Fitting a minibinder to tryptophan 2,3-dioxygenase

The target is a tryptophan 2,3-dioxygenase sequence from Acidobacteriota, possibly just one domain of the enzyme, and the binder is an 82-residue protein with three helices.

Target: MSSEYGINPPLSYNKYLKVRELLELQETLSEPTSHDELLFIVIHQTYELWFKQVLHEVDATVKWLGEGRTFRLITACGQ

Starting design: MSERERGMSEREREELIRRMKRKIRALIMAMLEPAKEAMDLENEVFEGLPPHAKETLRKYAGLEAPRKLYEDLVRLIEELLA

Backbone model:
Amino acid sequence: MSSEYGINPPLSYNKYLKVRELLELQETLSEPTSHDELLFIVIHQTYELWFKQVLHEVDATVKWLGEGRTFRLITACGQ
Amino acid sequence: MSERERGMSEREREELIRRMKRKIRALIMAMLEPAKEAMDLENEVFEGLPPHAKETLRKYAGLEAPRKLYEDLVRLIEELLA
Repeated sequence: MSSEYGINPPLSYNKYLKVRELLELQETLSEPTSHDELLFIVIHQTYELWFKQVLHEVDATVKWLGEGRTFRLITACGQ
Repeated sequence: MSERERGMSEREREELIRRMKRKIRALIMAMLEPAKEAMDLENEVFEGLPPHAKETLRKYAGLEAPRKLYEDLVRLIEELLA
């Protein structure tokens, strides 16, 4: 009851970056739980995020190179 | 030399593009290198797991697709930003 006040709080660090959600994505499967299984999961999830960022930058680079050629041709015609 | 005319000359524009390409390549490689190191570390961590955990996790380990993606991205970046 008392915790329902402000059910839509302002954007915060955790809400913007989804930190709570991110930290719930590591679910171990070994029984009994191996101490290093969490590290195995975290390493994999980490490099997947790096690949996501790299692909984002590649897409932007391809677009920039295409727009750069088009923009340059348009400018040269005005000279 | 005046800074006002750099963007105007064709030679200066081409040099700015080359500098931008070098910066972009360096940025992307700075993200790819930790990804490769993480993939190598993941293999070591898996091999150090107790046998029951290795058996449980075997089908999620040693995936070839991430290493091929890494290799393909390195080749693409070198071609794209040469």

The binder's first helix lies along a helical stretch of the target, from Trp64 past the aromatic Phe51, Trp50 and Tyr47 to Phe40. Its second helix meets the target's loop around Leu29 and Pro32, and its third runs back beside the target's Phe51, Val58 and Leu65. All structures and binding outcomes here are computed, not measured.

Each step edits the binder and is compared with the working design, the best one so far.

Problem: Before we order Ile28Val + Leu32Glu, does it hurt binding?

Solution: Yes, predicted binding suffers badly, and no reliable bound structure emerges. In the starting first helix, Ile28 rests against the target's Val54 and Glu57, and Leu32 against its Phe51 and Val54. A charge on that greasy patch is probably costly, though the shortening at 28 may share the blame.

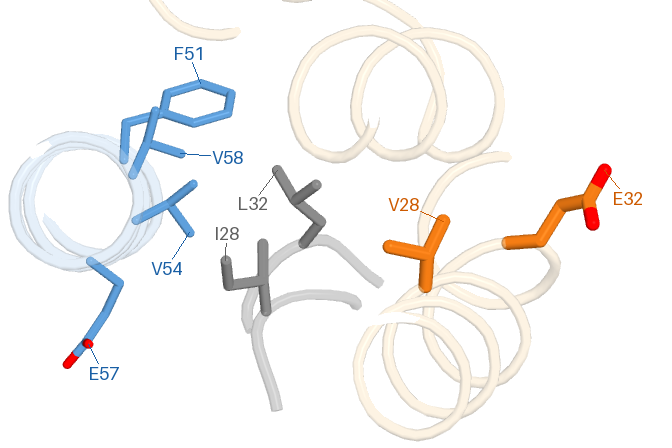
Ile28Val + Leu32Glu overlaid on the earlier pose near the target's Phe51, Val54 and Glu57, with old side chains gray, new ones orange and target residues blue. These views use one predicted model apiece and draw its polar contacts as dashes; the description keeps to bonds found in a majority of the models.

Problem: Is Glu42Phe + Leu63Tyr a favourable change?

Solution: No, the prediction is strongly unfavourable, with no trustworthy pose. Glu42, on the first helix, sits among the target's Phe40, Ile43, His44 and Tyr47, hydrogen-bonding to the histidine and tyrosine. Phenylalanine cannot make those bonds. That makes it a likelier culprit than the edit to third-helix Leu63, which has no lasting target contact, but this step cannot separate them.

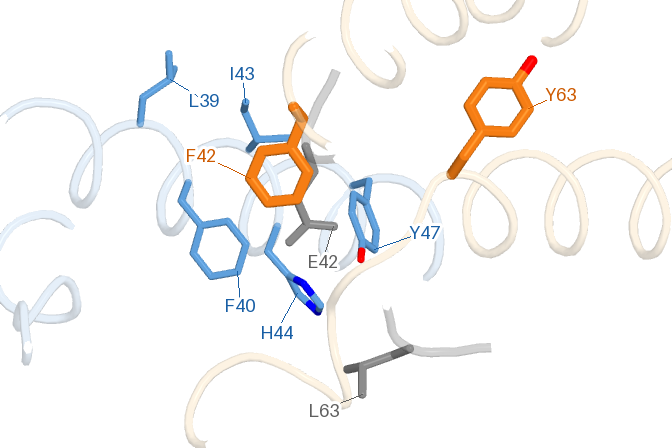
Glu42Phe + Leu63Tyr overlaid on the earlier pose, with the target's Phe40, Ile43, His44 and Tyr47.

Problem: Does Ala35Ile improve binding, or is it a liability?

Solution: It improves predicted binding and joins the working design. Midway along the first helix, alanine reaches only the target's Phe51, while isoleucine also meets Tyr47 and Trp50. It seems to fill spare room among the rings. Elsewhere, the binder's Ile24 gains the target's Thr61, while a few hydrophobic contacts slip, including that of the binder's Leu32 with Phe51.

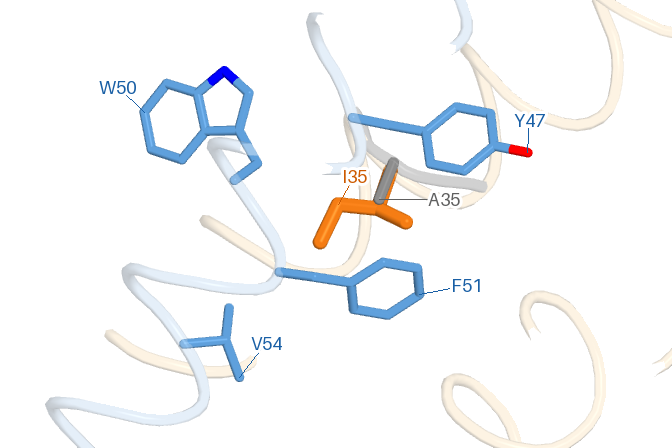
Ala35Ile beside the target's Tyr47, Trp50 and Phe51.

Problem: Does Leu41Met + Thr56Arg improve recognition of the target?

Solution: No, modelled recognition is about the same, so neither edit is kept. Methionine on the first helix meets the target's Ile43 as leucine does. On the second helix, arginine retains threonine's contact with the target's Leu29 but finds no partner for its charge.

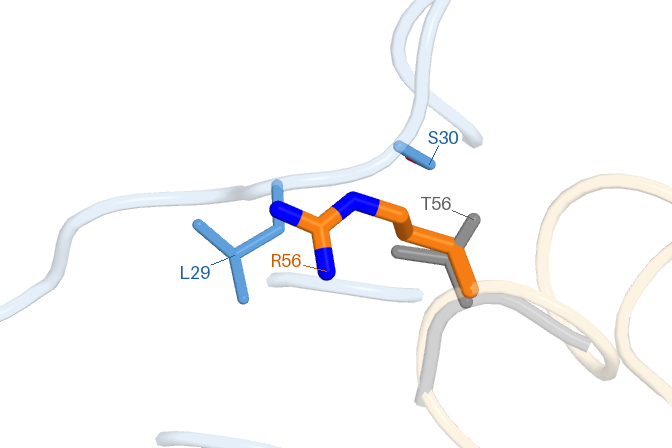
Thr56Arg near the target's Leu29 and Ser30.

Problem: Would ordering Pro34Ile + Ala38Leu set binding back?

Solution: No, it is predicted to help, and both edits enter the working design. Pro34 has no stable target contact, whereas Ile34 leans on the target's Trp50. Ala38 touches only the target's Tyr47, and Leu38 adds Ile43 and Thr46. Burying more nonpolar surface is a plausible cause, and removing a proline may also steady the first helix. The credit belongs to the pair.

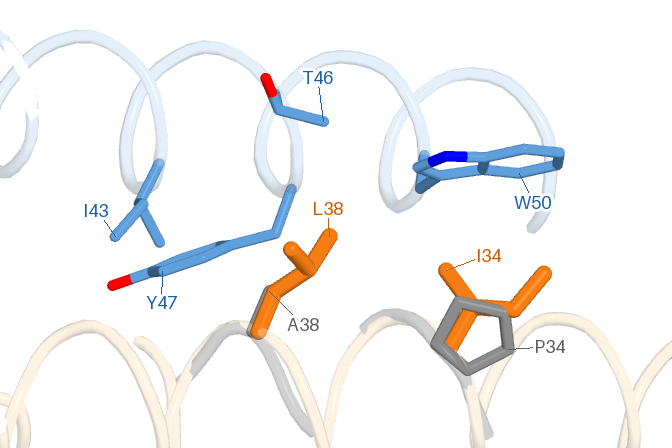
Pro34Ile + Ala38Leu with the target's Ile43, Thr46, Tyr47 and Trp50.

Problem: Could you say whether Ile34Trp + Leu38Asp favours binding?

Solution: It is predicted to be highly unfavourable, and the binder has no dependable placement. Aspartate puts a short, charged side chain where leucine covers the target's Ile43, Thr46 and Tyr47. Tryptophan may also crowd the target's Trp50, where isoleucine fits. Either or both could be responsible.

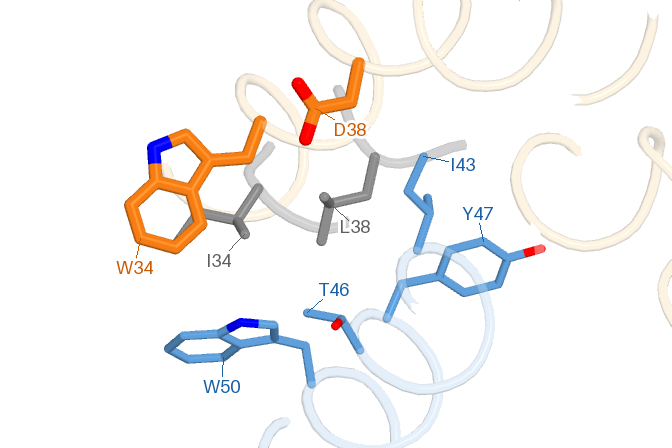
Ile34Trp + Leu38Asp overlaid on the earlier pose beside the target's Ile43, Thr46, Tyr47 and Trp50.

Problem: Is Glu42Asp an asset or a liability?

Solution: Neither, by prediction, so Glu42 stays. The shorter acid still touches the target's Phe40 and Ile43 and hydrogen-bonds to His44, but it no longer reaches Tyr47. The binder's Ile35 loses Tyr47 too, while its Tyr60 gains Phe40. The tyrosine bond therefore looks dispensable, at least while the histidine bond holds.

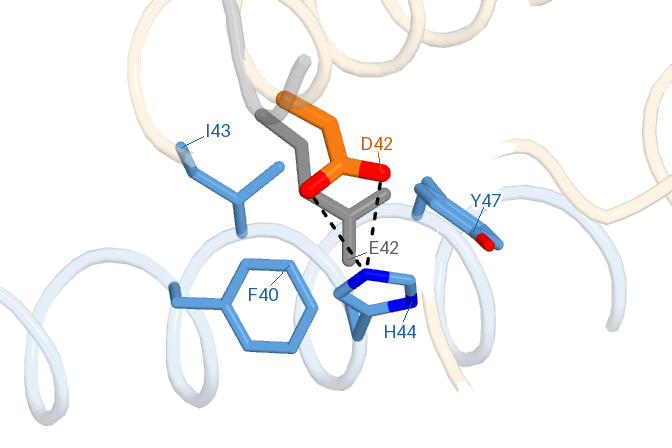
Glu42Asp among the target's Phe40, Ile43, His44 and Tyr47.

Problem: Does His52Phe confer better recognition?

Solution: No, computed recognition is essentially unaffected, and His52 remains. This second-helix histidine lies against the target's Pro32 and hydrogen-bonds to its backbone. Phenylalanine gives up the bond but touches both Pro32 and Glu31, perhaps an even trade.

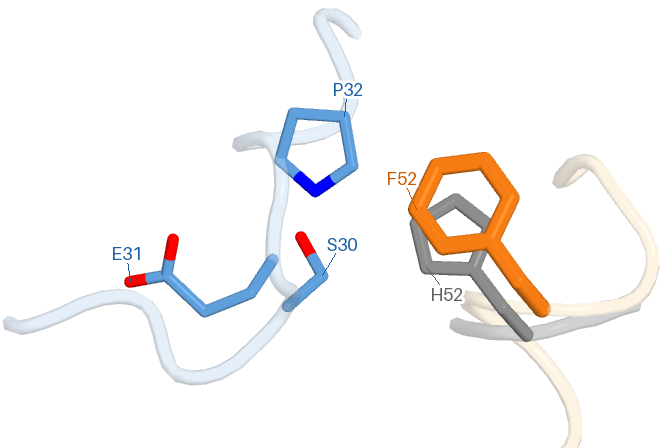
His52Phe by the target's Ser30, Glu31 and Pro32.

Problem: Before Leu81Val goes on the order sheet, does it hurt?

Solution: No, it is predicted to be neutral, and it is not kept. At the end of the third helix, leucine contacts the target's Thr61, which the shorter valine only grazes. The binder's Ile28 meanwhile picks up the target's Val58. A close fit at this tip seems optional.

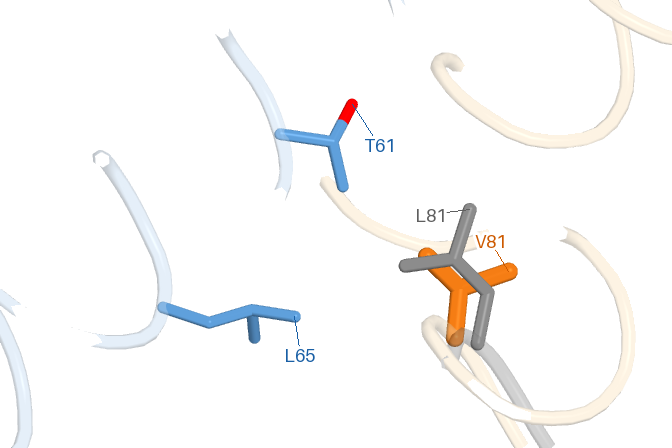
Leu81Val near the target's Thr61 and Leu65.

Problem: Is Ile24Gln favourable for binding?

Solution: It is neither favourable nor harmful in the prediction, so Ile24 stays. On the first helix, isoleucine nestles against the target's Thr61 and Trp64. Glutamine instead hydrogen-bonds to the target's Glu57 and Thr61. Having polar partners within reach may be what makes up for the lost hydrophobic contact.

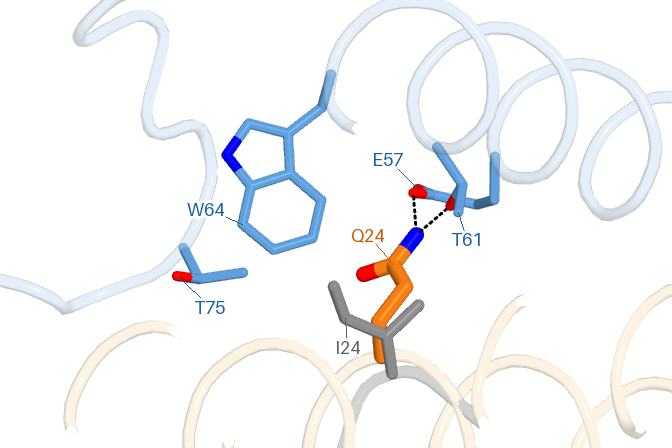
Ile24Gln with the target's Glu57, Thr61 and Trp64.

Problem: Does Leu49Met + Leu57Ile help binding, or hinder it?

Solution: Neither is predicted, and the working design stands. In the loop after the first helix, Met49 extends leucine's contact with the target's Asp36 to Glu37 and Phe40. On the second helix, Ile57 keeps the target's Glu37 and trades Leu29 for Phe40, which the binder's Ala61 lets go. The contacts appear to be reshuffled without a better overall fit.

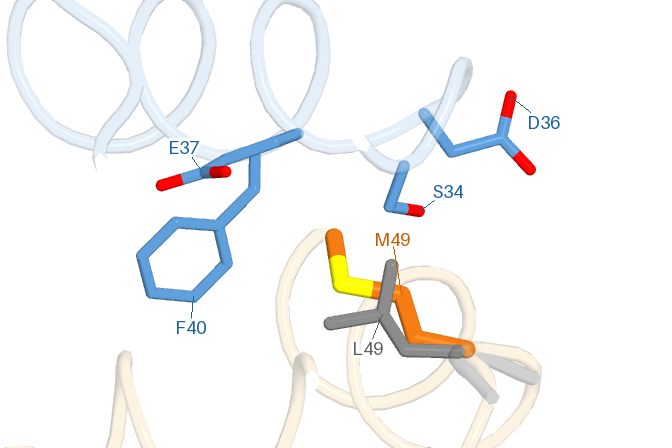
Leu49Met near the target's Asp36, Glu37 and Phe40.

Problem: Does Tyr60Met sharpen recognition of the target?

Solution: No, predicted recognition holds level, and Tyr60 is retained. The second-helix ring rests on the target's Leu29, while methionine only brushes it, and the binder's Ala61 loses the target's Phe40. These contacts apparently contribute little.

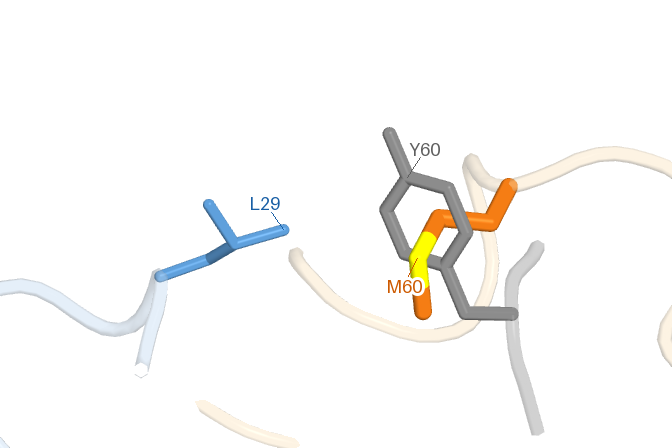
Tyr60Met beside the target's Leu29.

Problem: If we order Ile17Asn, does binding suffer?

Solution: No, the computed effect is about neutral, and the edit is set aside. Early in the first helix, isoleucine sits against the target's Trp64, and the polar asparagine hardly reaches it. The binder's Met20, Lys21 and Ile24 also cover that ring, which may cushion the loss.

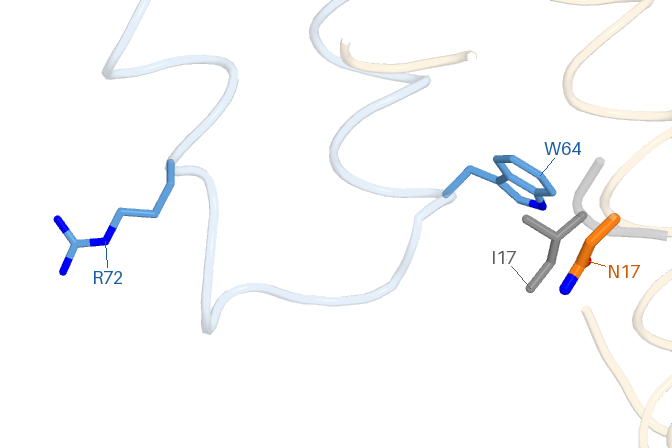
Ile17Asn near the target's Trp64 and Arg72.

Problem: Would Ile34Glu + Leu76Ile be a favourable change?

Solution: It is predicted to be neutral and is not adopted. Glutamate loses isoleucine's contact with the target's Trp50. On the third helix, position 76 skims the target's Val58 with either side chain, and the binder's Leu73 gains Val54. The Trp50 contact at 34 seems expendable, hinting that the earlier gain owes more to Leu38 or to removing proline.

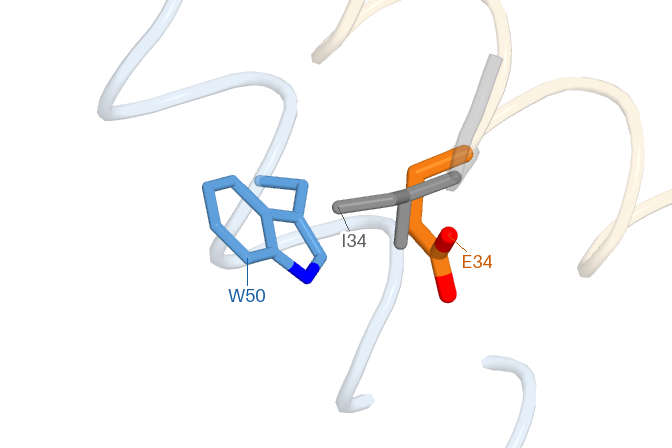
Ile34Glu beside the target's Trp50.

Problem: Does Ile35Phe improve binding, or is it a liability?

Solution: It is a large predicted liability, so Ile35 stays. Phenylalanine meets the same target residues, Tyr47, Trp50 and Phe51. The binder's Tyr60 gains the target's Phe40, and its Glu42 loses both its contact and its hydrogen bond with Tyr47. Glu42Asp loses those at little cost, however, so contacts alone do not explain the drop. The rigid ring is probably too bulky for a space that alanine underfills and isoleucine suits.

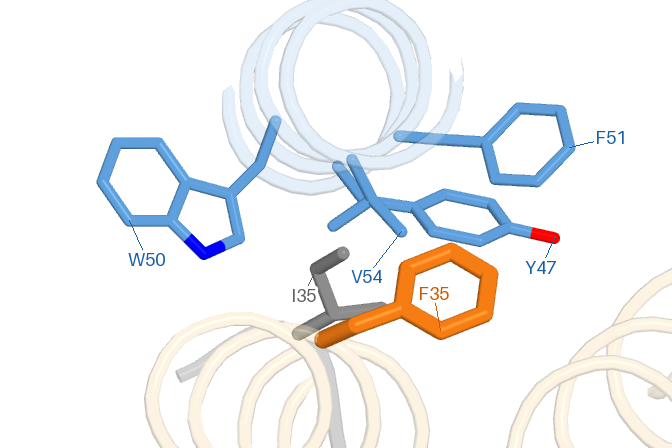
Ile35Phe among the target's Tyr47, Trp50, Phe51 and Val54.

Problem: Does Leu63Glu improve recognition?

Solution: No, recognition is predicted to be unchanged, and Leu63 stays. Neither side chain makes a persistent target contact from this spot on the third helix. That tolerance adds to the suspicion that Glu42Phe drives the earlier loss, though tyrosine at 63 is never tested alone.

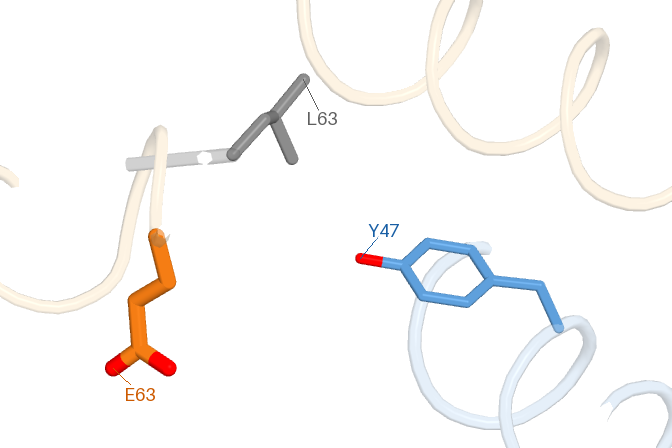
Leu63Glu with the target's Tyr47.

Problem: Would an order for Met20Ile + Leu57Ile cost us any binding?

Solution: No, the pair is essentially neutral in the prediction and is left out. Ile20 on the first helix keeps methionine's contact with the target's Trp64. Ile57 moves from the target's Leu29 and Glu37 to Phe40, which the binder's Ala61 again loses, while the binder's His52 gains the target's Glu31. Similar hydrophobic side chains seem interchangeable here.

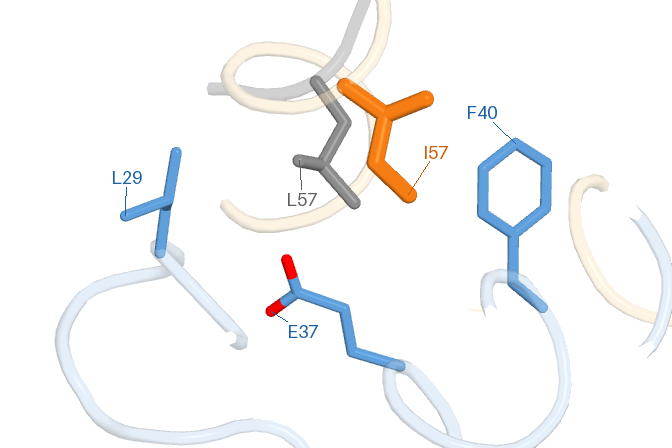
Leu57Ile with the target's Leu29, Glu37 and Phe40.

Problem: Is Glu10Ser + Ile34Leu favourable?

Solution: Its expected effect on binding is neutral, so neither edit is carried forward. Position 10, near the start of the first helix, stays clear of the target with either residue. Leucine at 34 meets the target's Trp50 just as its isomer does.

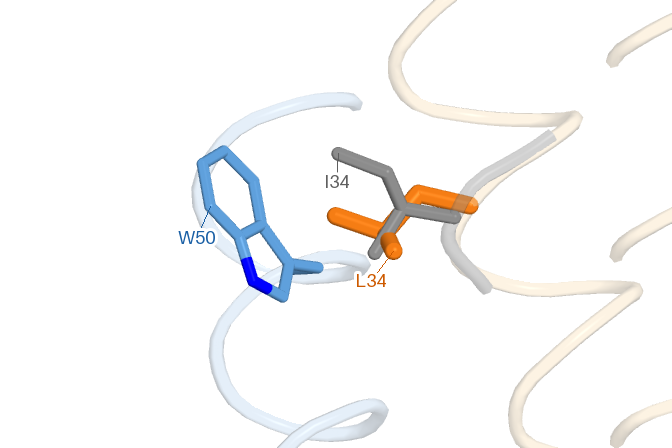
Ile34Leu against the target's Trp50.

Problem: Is Glu10Leu a help or a liability?

Solution: Neither, as predicted binding is about the same, and Glu10 stays. Leucine makes no more lasting target contact than glutamate, so its hydrophobic surface presumably has nothing on the target to cover.

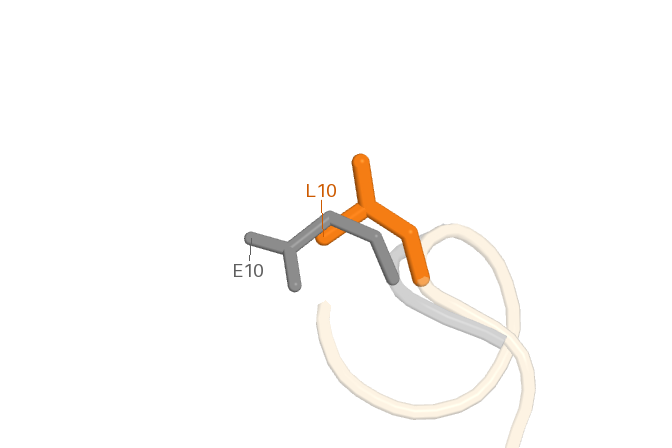
Glu10Leu with the earlier binder overlaid on the new pose, and no target residue close enough to draw.

The best design overall carries Pro34Ile + Ala35Ile + Ala38Leu. It is predicted to bind far better than the start, with a confidently modelled interface.

Final design: MSERERGMSEREREELIRRMKRKIRALIMAMLEIIKELMDLENEVFEGLPPHAKETLRKYAGLEAPRKLYEDLVRLIEELLA

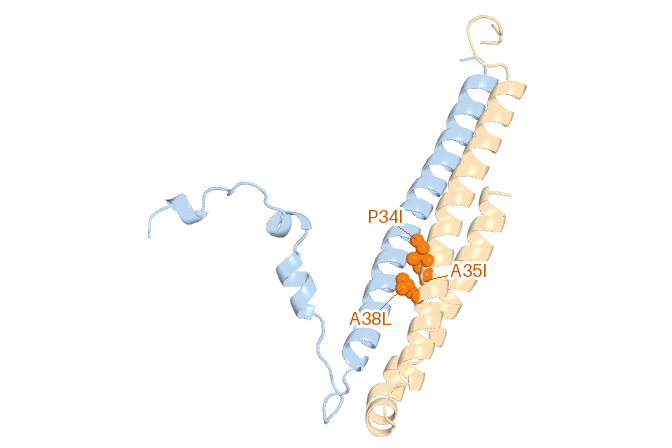
The whole final complex, with the target pale blue, the binder pale orange and the side chains changed from the start as orange spheres.

The predictions favour a binder whose first helix fits medium-sized aliphatic side chains against the target's Ile43, Tyr47, Trp50 and Phe51. Isoleucine at binder position 35 has the clearest support, since alanine does worse and phenylalanine far worse. Leucine at 38 and isoleucine at 34 help as a pair, although 34 also tolerates leucine or glutamate. Position 42 appears to want an acid that can hydrogen-bond to the target's His44, and Ile28 and Leu32 are best left in place.

Toward the edges, binder positions 17, 20, 24, 49, 52, 56, 57, 60 and 81 accept the substitutions tried with little predicted change. The predictions argue against an aromatic ring at 35 and, less firmly because those edits come in pairs, against an acid at 32 or 38, tryptophan at 34 and phenylalanine at 42.